Student: One glutamate stands out on a helix of this target, a Toprim domain-containing protein from a Nitrososphaerota archaeon, because a loop of the starting nanobody gathers around it.

Target: MQVEDRKTSERKFAEFAEFLKEFVTELNRLGADGWVVLVEGARDVSAMRDVGYKGRIVSIAAAKGSESRLANSKTVVIMTDLDREGRRLAARYAKALTHRGLAVSLDQRRRLLAASRGVFRHIENLKRFSYLMADVEI

Starting binder: QLQLVESGGGLVQAGGSLRLSCTASGSTYQMGWFRQGPGKEREFVAVILGVSGIAYYVDSVKGRFTISRDNAKNTLYLQMNSLKSEDTAVYYCAASTSLFNPLEYWGKGTRVTVSS

Computed backbone of the complex, before any changes:
């Protein structure tokens, strides 16, 4: 990789890290307000915890095992992976949860996808930024 | 495989200064410093990006520690000023060879003891 390409990549990395700090801070405010985050799997839950999300979070696998895991939520934030399969899953679960009378938000996934700009496609890869997220305030 | 060799550790009085060095055997993207105090888990200290020079620090060292690198020498530095007893630790150099991969290469560490 040439020096100019490396500088561009490093700038994108730094910009995303700054976005992610603010993004997690906002997610924590929503979590305190009764929102819950839904991700695909356990590795995604771990990655979200590693970057400092402290609110309620449930994986799709765990939600299938007990619908009570989404009980008493104000809004469900659907945070599936940022690829085509993740988009398909997000649409499917948005429809299913809305049918059950739950409020759903896709806005946070949309914002994360826009900010990622090719940096990563899988929620579990957020763990790569964990050491940059120290001292996320609630 | 990438090799990392730290140097510059030693005994220093509280309030003093120390400069750590780490030489890499090849090109790196991120390089950073971690430390492990007695009976503690290894913790993040600072990281610097390879060409931009953008740096990140744990809050407890901001304003006291400065990370830098000399890419011509493949060498990473940590200037540690206003040292405190809680800075006593083994300091490890870490590096990655890809911007978005974890810091996966580690040195053997250099010991820093801050006496009161």
């Amino acid at each position: 990789m040439q020096v100019e390409d490396r500088k561009t990549s490093e700038r994108k990395f730094a910009e995303f890290a700054e976005f992610l700090k603010e993004f997690v801070t906002e997610l924590n405010r929503l979590g305190a307000d009764g929102w819950v985050v839904l991700v695909e799997g356990a590795r995604d839950v771990s990655a979200m915890r590693d970057v400092g999300y402290k609110g309620r979070i449930v994986s799709i696998a765990a939600a299938k095992g007990s619908e009570s895991r989404l009980a008493n939520s104000k809004t469900v934030v659907i945070m599936t992976d940022l690829d085509r399969e993740g988009r398909r899953l997000a649409a499917r679960y948005a429809k299913a949860l809305t049918h059950r009378g739950l409020a759903v938000s896709l806005d946070q996934r949309r914002r994360l996808l826009a900010a990622s700009r090719g940096v990563f496609r899988h929620i579990e890869n957020l763990k790569r930024f964990s050491y940059l997220m120290a001292d996320v305030e609630i | 495989q990438l090799q990392l060799v730290e140097s510059g550790g030693g005994l220093v009085q509280a309030g003093g200064s120390l400069r750590l060095s780490c030489t890499a055997s090849g090109s790196t993207y991120q390089m950073g410093w971690f430390r492990q105090g007695p009976g503690k888990e290894r913790e993040f200290v600072a990281v610097i990006l390879g060409v931009s020079g953008i740096a990140y620090y744990v809050d407890s060292v901001k304003g006291r520690f400065t990370i830098s690198r000399d890419n011509a020498k493949n060498t990473l530095y940590l200037q540690m000023n206003s040292l405190k007893s809680e800075d006593t630790a083994v300091y490890y150099c870490a590096a990655s060879t890809s911007l978005f991969n974890p810091l996966e290469y580690w040195g053997k560490g250099t010991r820093v003891t801050v006496s009161s």

What surrounds that glutamate?

Tutor: It is target Glu10, counting sequentially along each chain rather than by an antibody scheme. Its helix also presents Arg6, Lys7 and Phe13, while another target helix offers Arg128 and Tyr131. All structures and binding outcomes here are computed, not measured. Each trial changes the working design, meaning the best binder so far, and only improvements carry forward.

Student: What happens with Y29E+L49Y, in the binder's CDR1 and CDR2 loops?

Tutor: The pair is predicted to bind worse. Binder Tyr29 originally rests against target Arg6, and binder Leu49 against target Glu10 and Phe13. A glutamate might seem a good partner for arginine, but the variant cannot be placed reliably, so its contacts are unknown and neither change can be singled out.

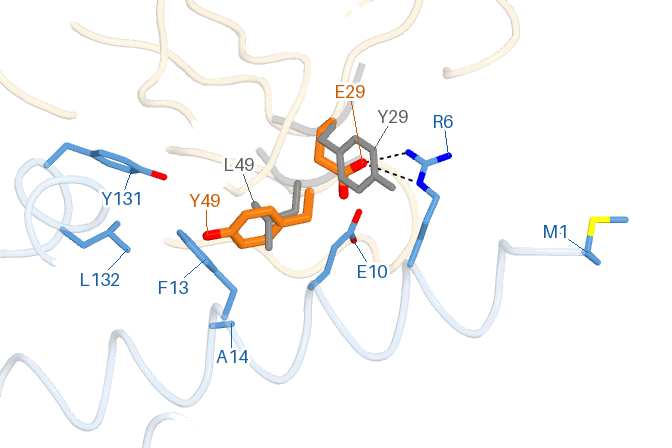
Y29E+L49Y is shown with old side chains in gray, new ones in orange and target residues, including Arg6, Glu10 and Phe13, in blue. The close-ups each come from a single predicted structure, whose polar contacts are dashed; the text counts only contacts that most of the models share.

Student: And L99W, in CDR3?

Tutor: Predicted binding is worse. Binder Leu99 nestles against target Ser9, Glu10 and Phe13. Tryptophan may be too bulky for that space, although there is no dependable model of the complex to confirm it.

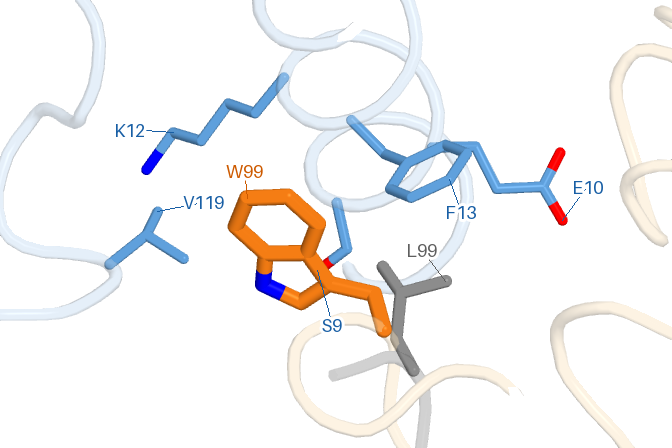
L99W is shown with target Ser9, Glu10, Lys12 and Phe13.

Student: What does V51W do in CDR2?

Tutor: It is predicted to bind about the same, so valine stays. Binder Val51 lies against target Arg6, Lys7 and Glu10, with a backbone hydrogen bond to the glutamate. Tryptophan keeps all this and reaches target Val3, but the added contact brings no evident benefit.

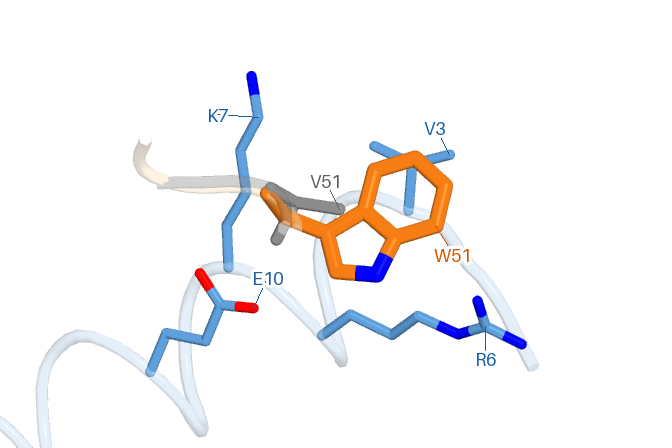
V51W is shown with target Val3, Arg6, Lys7 and Glu10.

Student: How does T28Q+S52K fare?

Tutor: This variant is predicted to bind worse. Binder Thr28 has a backbone hydrogen bond to target Arg6, and binder Ser52 bonds to target Glu10 through both backbone and side chain. Lysine offers a complementary charge but removes a short hydroxyl donor, which may matter. The variant's placement is uncertain, though, and T28Q could also be responsible.

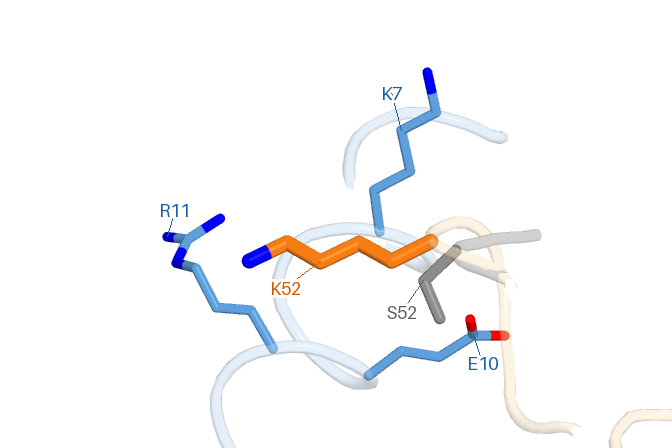
S52K is laid onto the earlier design's pose, beside target Lys7, Glu10 and Arg11.

Student: What about S52T?

Tutor: It is predicted to bind better and joins the working design. Binder Thr52 keeps serine's hydrogen bonds to target Glu10 and adds contact with target Lys7. The extra methyl group plausibly meets the hydrocarbon part of that lysine. The gain comes even though binder Ile54 loses its packing against target Ala14.

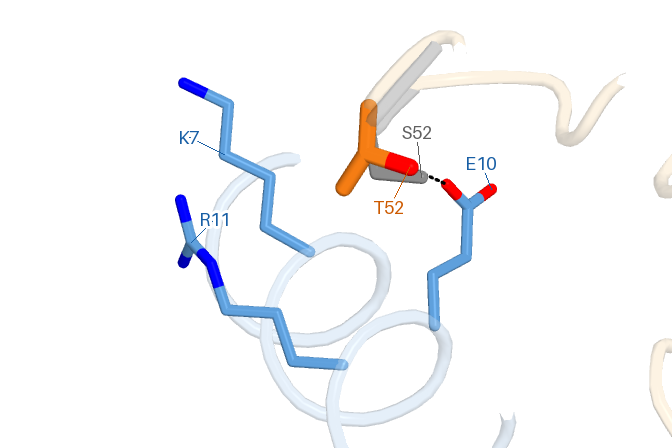
S52T is shown with target Lys7, Glu10 and Arg11.

Student: What comes of G50V+P102M, in CDR2 and CDR3?

Tutor: Together they are predicted to bind better, and both carry forward. Binder Val50 keeps glycine's backbone hydrogen bond to target Glu10. Binder Pro102 has no consistent partner, whereas Met102 lies along target Lys127 and Arg128, whose long aliphatic stems suit a flexible, nonpolar side chain. That is a plausible explanation, but this trial does not separate the changes.

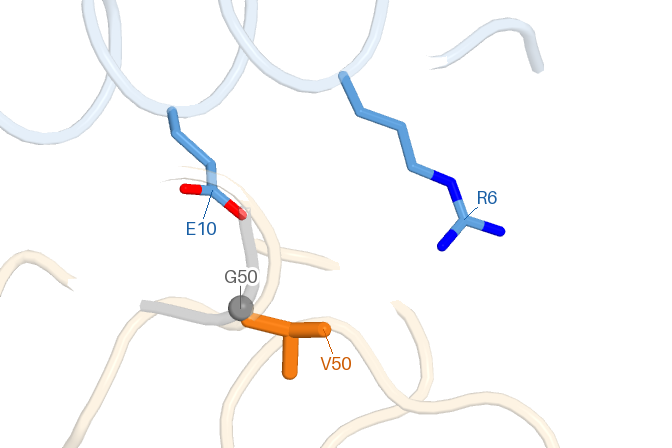
G50V is shown with target Arg6 and Glu10.

Student: And I54L+L103N, in the same loops?

Tutor: The result is worse predicted binding. Binder position 54 only grazes target Ala14 with either side chain. Binder Leu103 leans on target Tyr131, and asparagine gives up that contact. Losing nonpolar cover for the aromatic ring seems the likelier cause, though it is not tested alone.

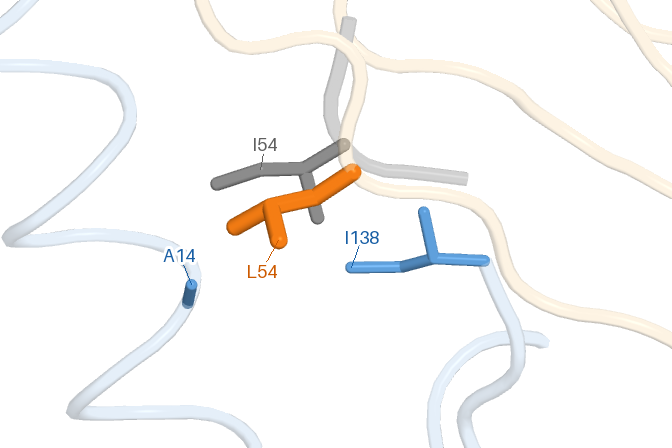
I54L is shown with target Ala14 and Ile138.

Student: Where does T52N+L99H lead?

Tutor: It is predicted to bind far worse. The changes replace binder Thr52, beside target Lys7 and Glu10, and binder Leu99, beside target Ser9, Glu10 and Phe13. An amide may not reproduce threonine's hydroxyl geometry, and histidine is flatter and more polar than leucine. No trustworthy arrangement emerges, so both explanations remain inferences.

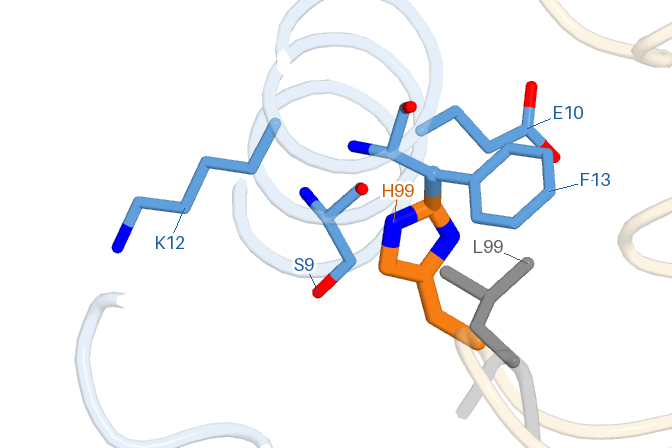
L99H is shown with target Ser9, Glu10, Lys12 and Phe13.

Student: What if V50G+T52S restores those starting residues?

Tutor: That is predicted to bind worse than the working design. The hydrogen bonds to target Glu10 survive, but binder Ser52 lacks threonine's contact with target Lys7. This agrees with the S52T trial, while leaving open whether binder Val50 contributes anything itself.

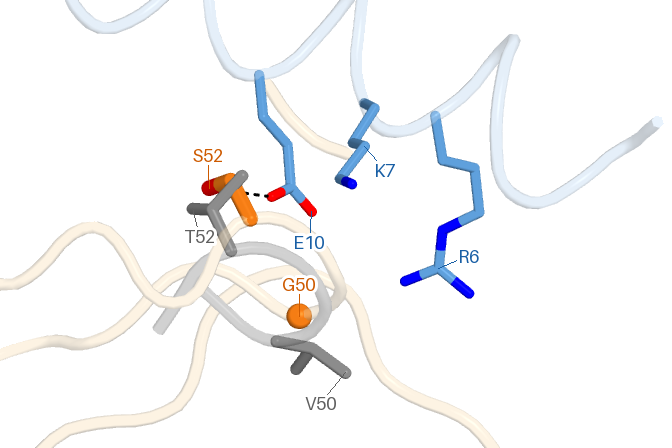
V50G+T52S is shown with target Arg6, Lys7 and Glu10.

Student: How about V51Y?

Tutor: Predicted binding is essentially unchanged, and valine stays. Binder Tyr51 preserves the existing contacts and adds a hydrogen bond to target Arg6, while binder Thr52 picks up target Arg11. Since valine, tryptophan and tyrosine fare alike, their shared packing and backbone bond may supply what this position needs.

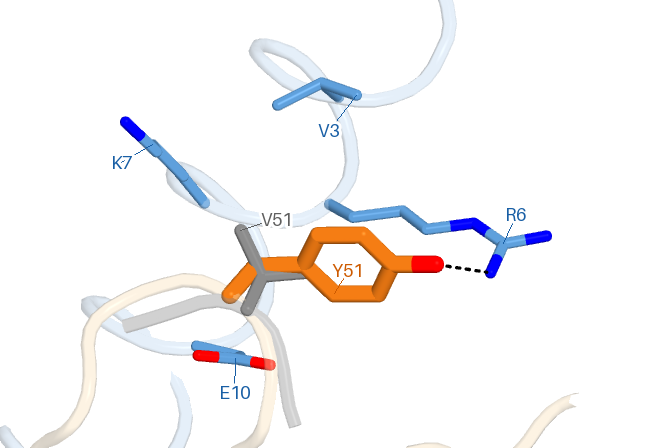
V51Y is shown with target Val3, Arg6, Lys7 and Glu10.

Student: What does F100N do in CDR3?

Tutor: It is predicted to bind about equally well and is not kept. Binder Phe100 sits among target Phe13, Val119 and Phe129, with a backbone hydrogen bond to target Arg128. Asparagine trades these for a side-chain hydrogen bond to that arginine. The polar contact may compensate, but the contacts do not fully explain why losing the packing costs so little.

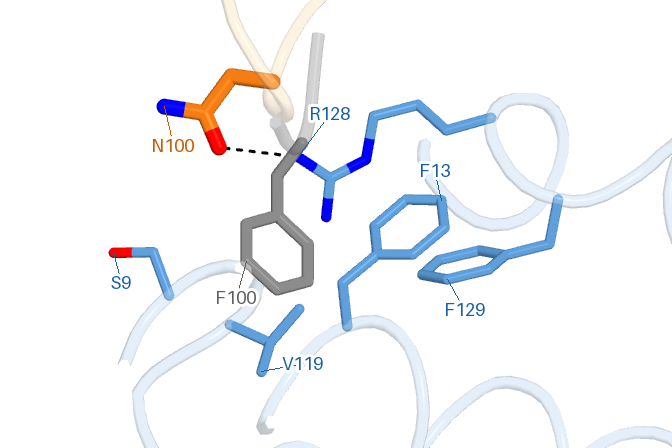
F100N is shown with target Phe13, Val119, Arg128 and Phe129.

Student: And L49T+F100V?

Tutor: Far worse binding is predicted. Binder Leu49 and Phe100 both touch target Phe13, and shorter, beta-branched replacements may leave it poorly covered, although the variant has no reliable pose to inspect. Because position 100 tolerates asparagine, suspicion leans toward L49T. Still, valine cannot make asparagine's side-chain hydrogen bond, so it may share the blame.

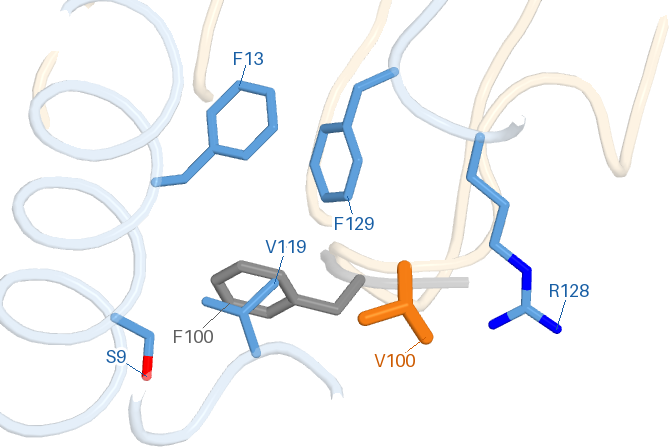
F100V is shown with target Phe13, Val119, Arg128 and Phe129.

Student: What happens with F100W+N101S?

Tutor: This pair is predicted to bind better and enters the working design. Binder Trp100 retains phenylalanine's contacts and extends to target Lys12 and Phe16. Binder position 101 only brushes target Arg128, before and after. The larger ring probably fills the hydrophobic patch more completely, but a contribution from serine cannot be excluded.

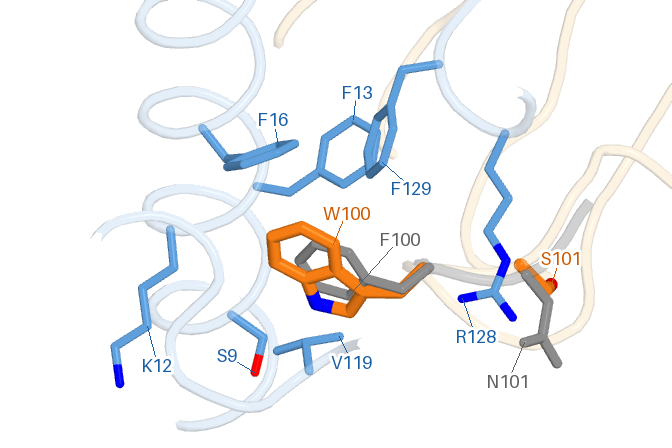
F100W+N101S is shown with target Lys12, Phe13, Phe16, Val119, Arg128 and Phe129.

Student: How does V50F+S101N compare?

Tutor: It is predicted to bind worse. Binder Phe50 keeps the backbone hydrogen bond to target Glu10, and binder Asn101 is as marginal to target Arg128 as serine is. The contacts do not explain the loss, and either change could cause it.

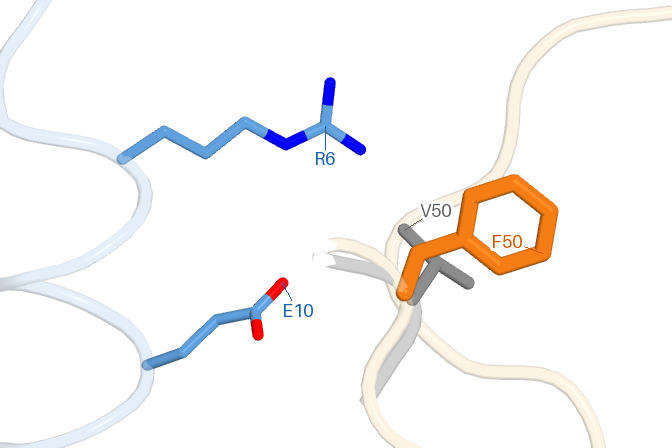
V50F is shown with target Arg6 and Glu10.

Student: What about G53R, in CDR2?

Tutor: Predicted binding stays level, so glycine remains. Binder position 53 hardly reaches target Glu10 with either residue. An opposite charge nearby apparently offers little when it forms no close interaction.

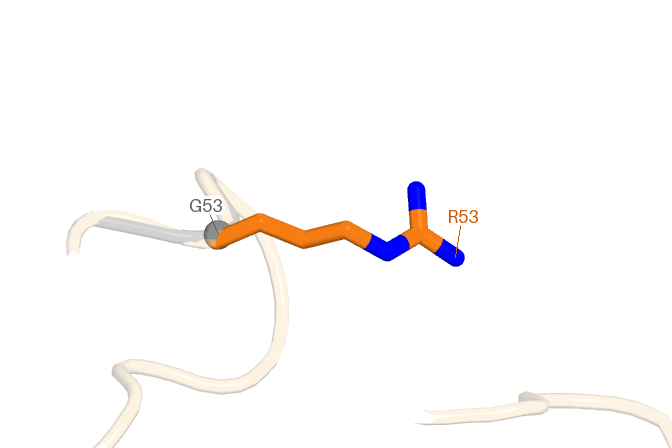
G53R is shown with no target residue near enough to draw.

Student: And L49G?

Tutor: That change is predicted to bind far worse. Binder Gly49 loses leucine's contact with target Phe13 and only skims target Glu10. The whole binder shifts: its Gln30 loses a hydrogen bond to target Tyr131, its Val47 leaves that same ring, and its Leu99 parts from target Phe13. This suggests that leucine seats the binder across both helices, though glycine's flexibility may add to the disruption.

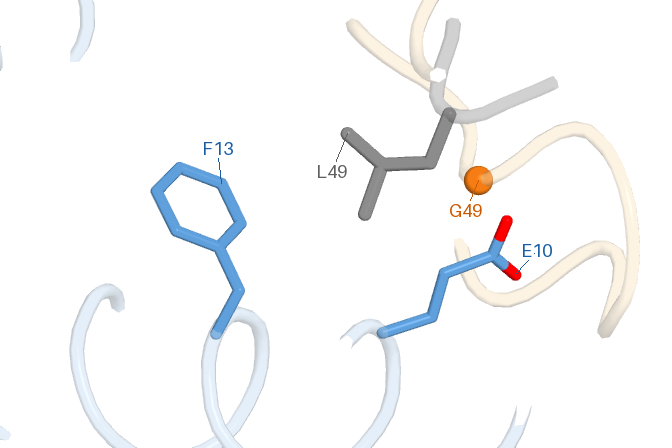
L49G is shown with target Glu10 and Phe13.

Student: Which design comes out best overall?

Tutor: The one carrying G50V+S52T+F100W+N101S+P102M. It is predicted to bind far better than the start, with moderate confidence in its modelled interface.

Final binder: QLQLVESGGGLVQAGGSLRLSCTASGSTYQMGWFRQGPGKEREFVAVILVVTGIAYYVDSVKGRFTISRDNAKNTLYLQMNSLKSEDTAVYYCAASTSLWSMLEYWGKGTRVTVSS

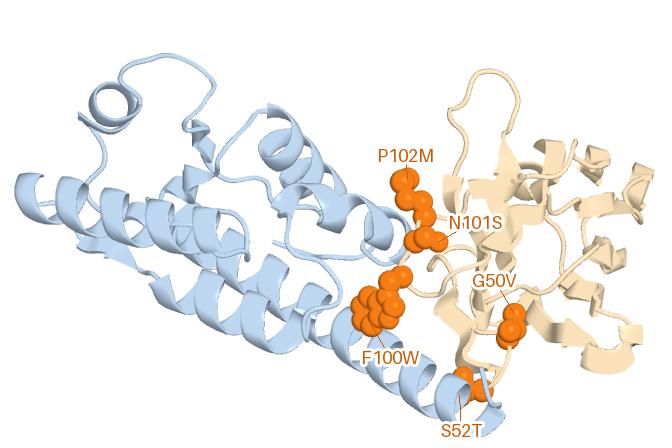
The whole final complex shows the target in pale blue and the binder in pale orange, with side chains that differ from the start as orange spheres.

Student: So what does this target want from a binder?

Tutor: The predictions favor hydrogen bonds around target Glu10 beside nonpolar packing around target Phe13. The binder's backbone at positions 50 to 52 holds the glutamate, and threonine at 52 supplies both a hydroxyl and contact with target Lys7. Valine is enough at binder position 51. Leucines at binder positions 49 and 99 cover the target phenylalanine, and each is supported by a trial that changes it alone.

In CDR3, the predictions favor binder Trp100 in the hydrophobic patch and Met102 against target Arg128, though these arrive with Ser101 and Val50 respectively and cannot take sole credit. Target Tyr131 stays surrounded by binder Phe34, Phe44, Val47 and Leu103, with a hydrogen bond from binder Gln30.

The clearest things to avoid in the binder are removing the side chain at 49 and putting tryptophan at 99. Paired changes also caution against losing the hydroxyl at 52 or making 99 or 103 polar. Extra aromatic bulk at 51 or a positive charge at 53 brings no predicted gain.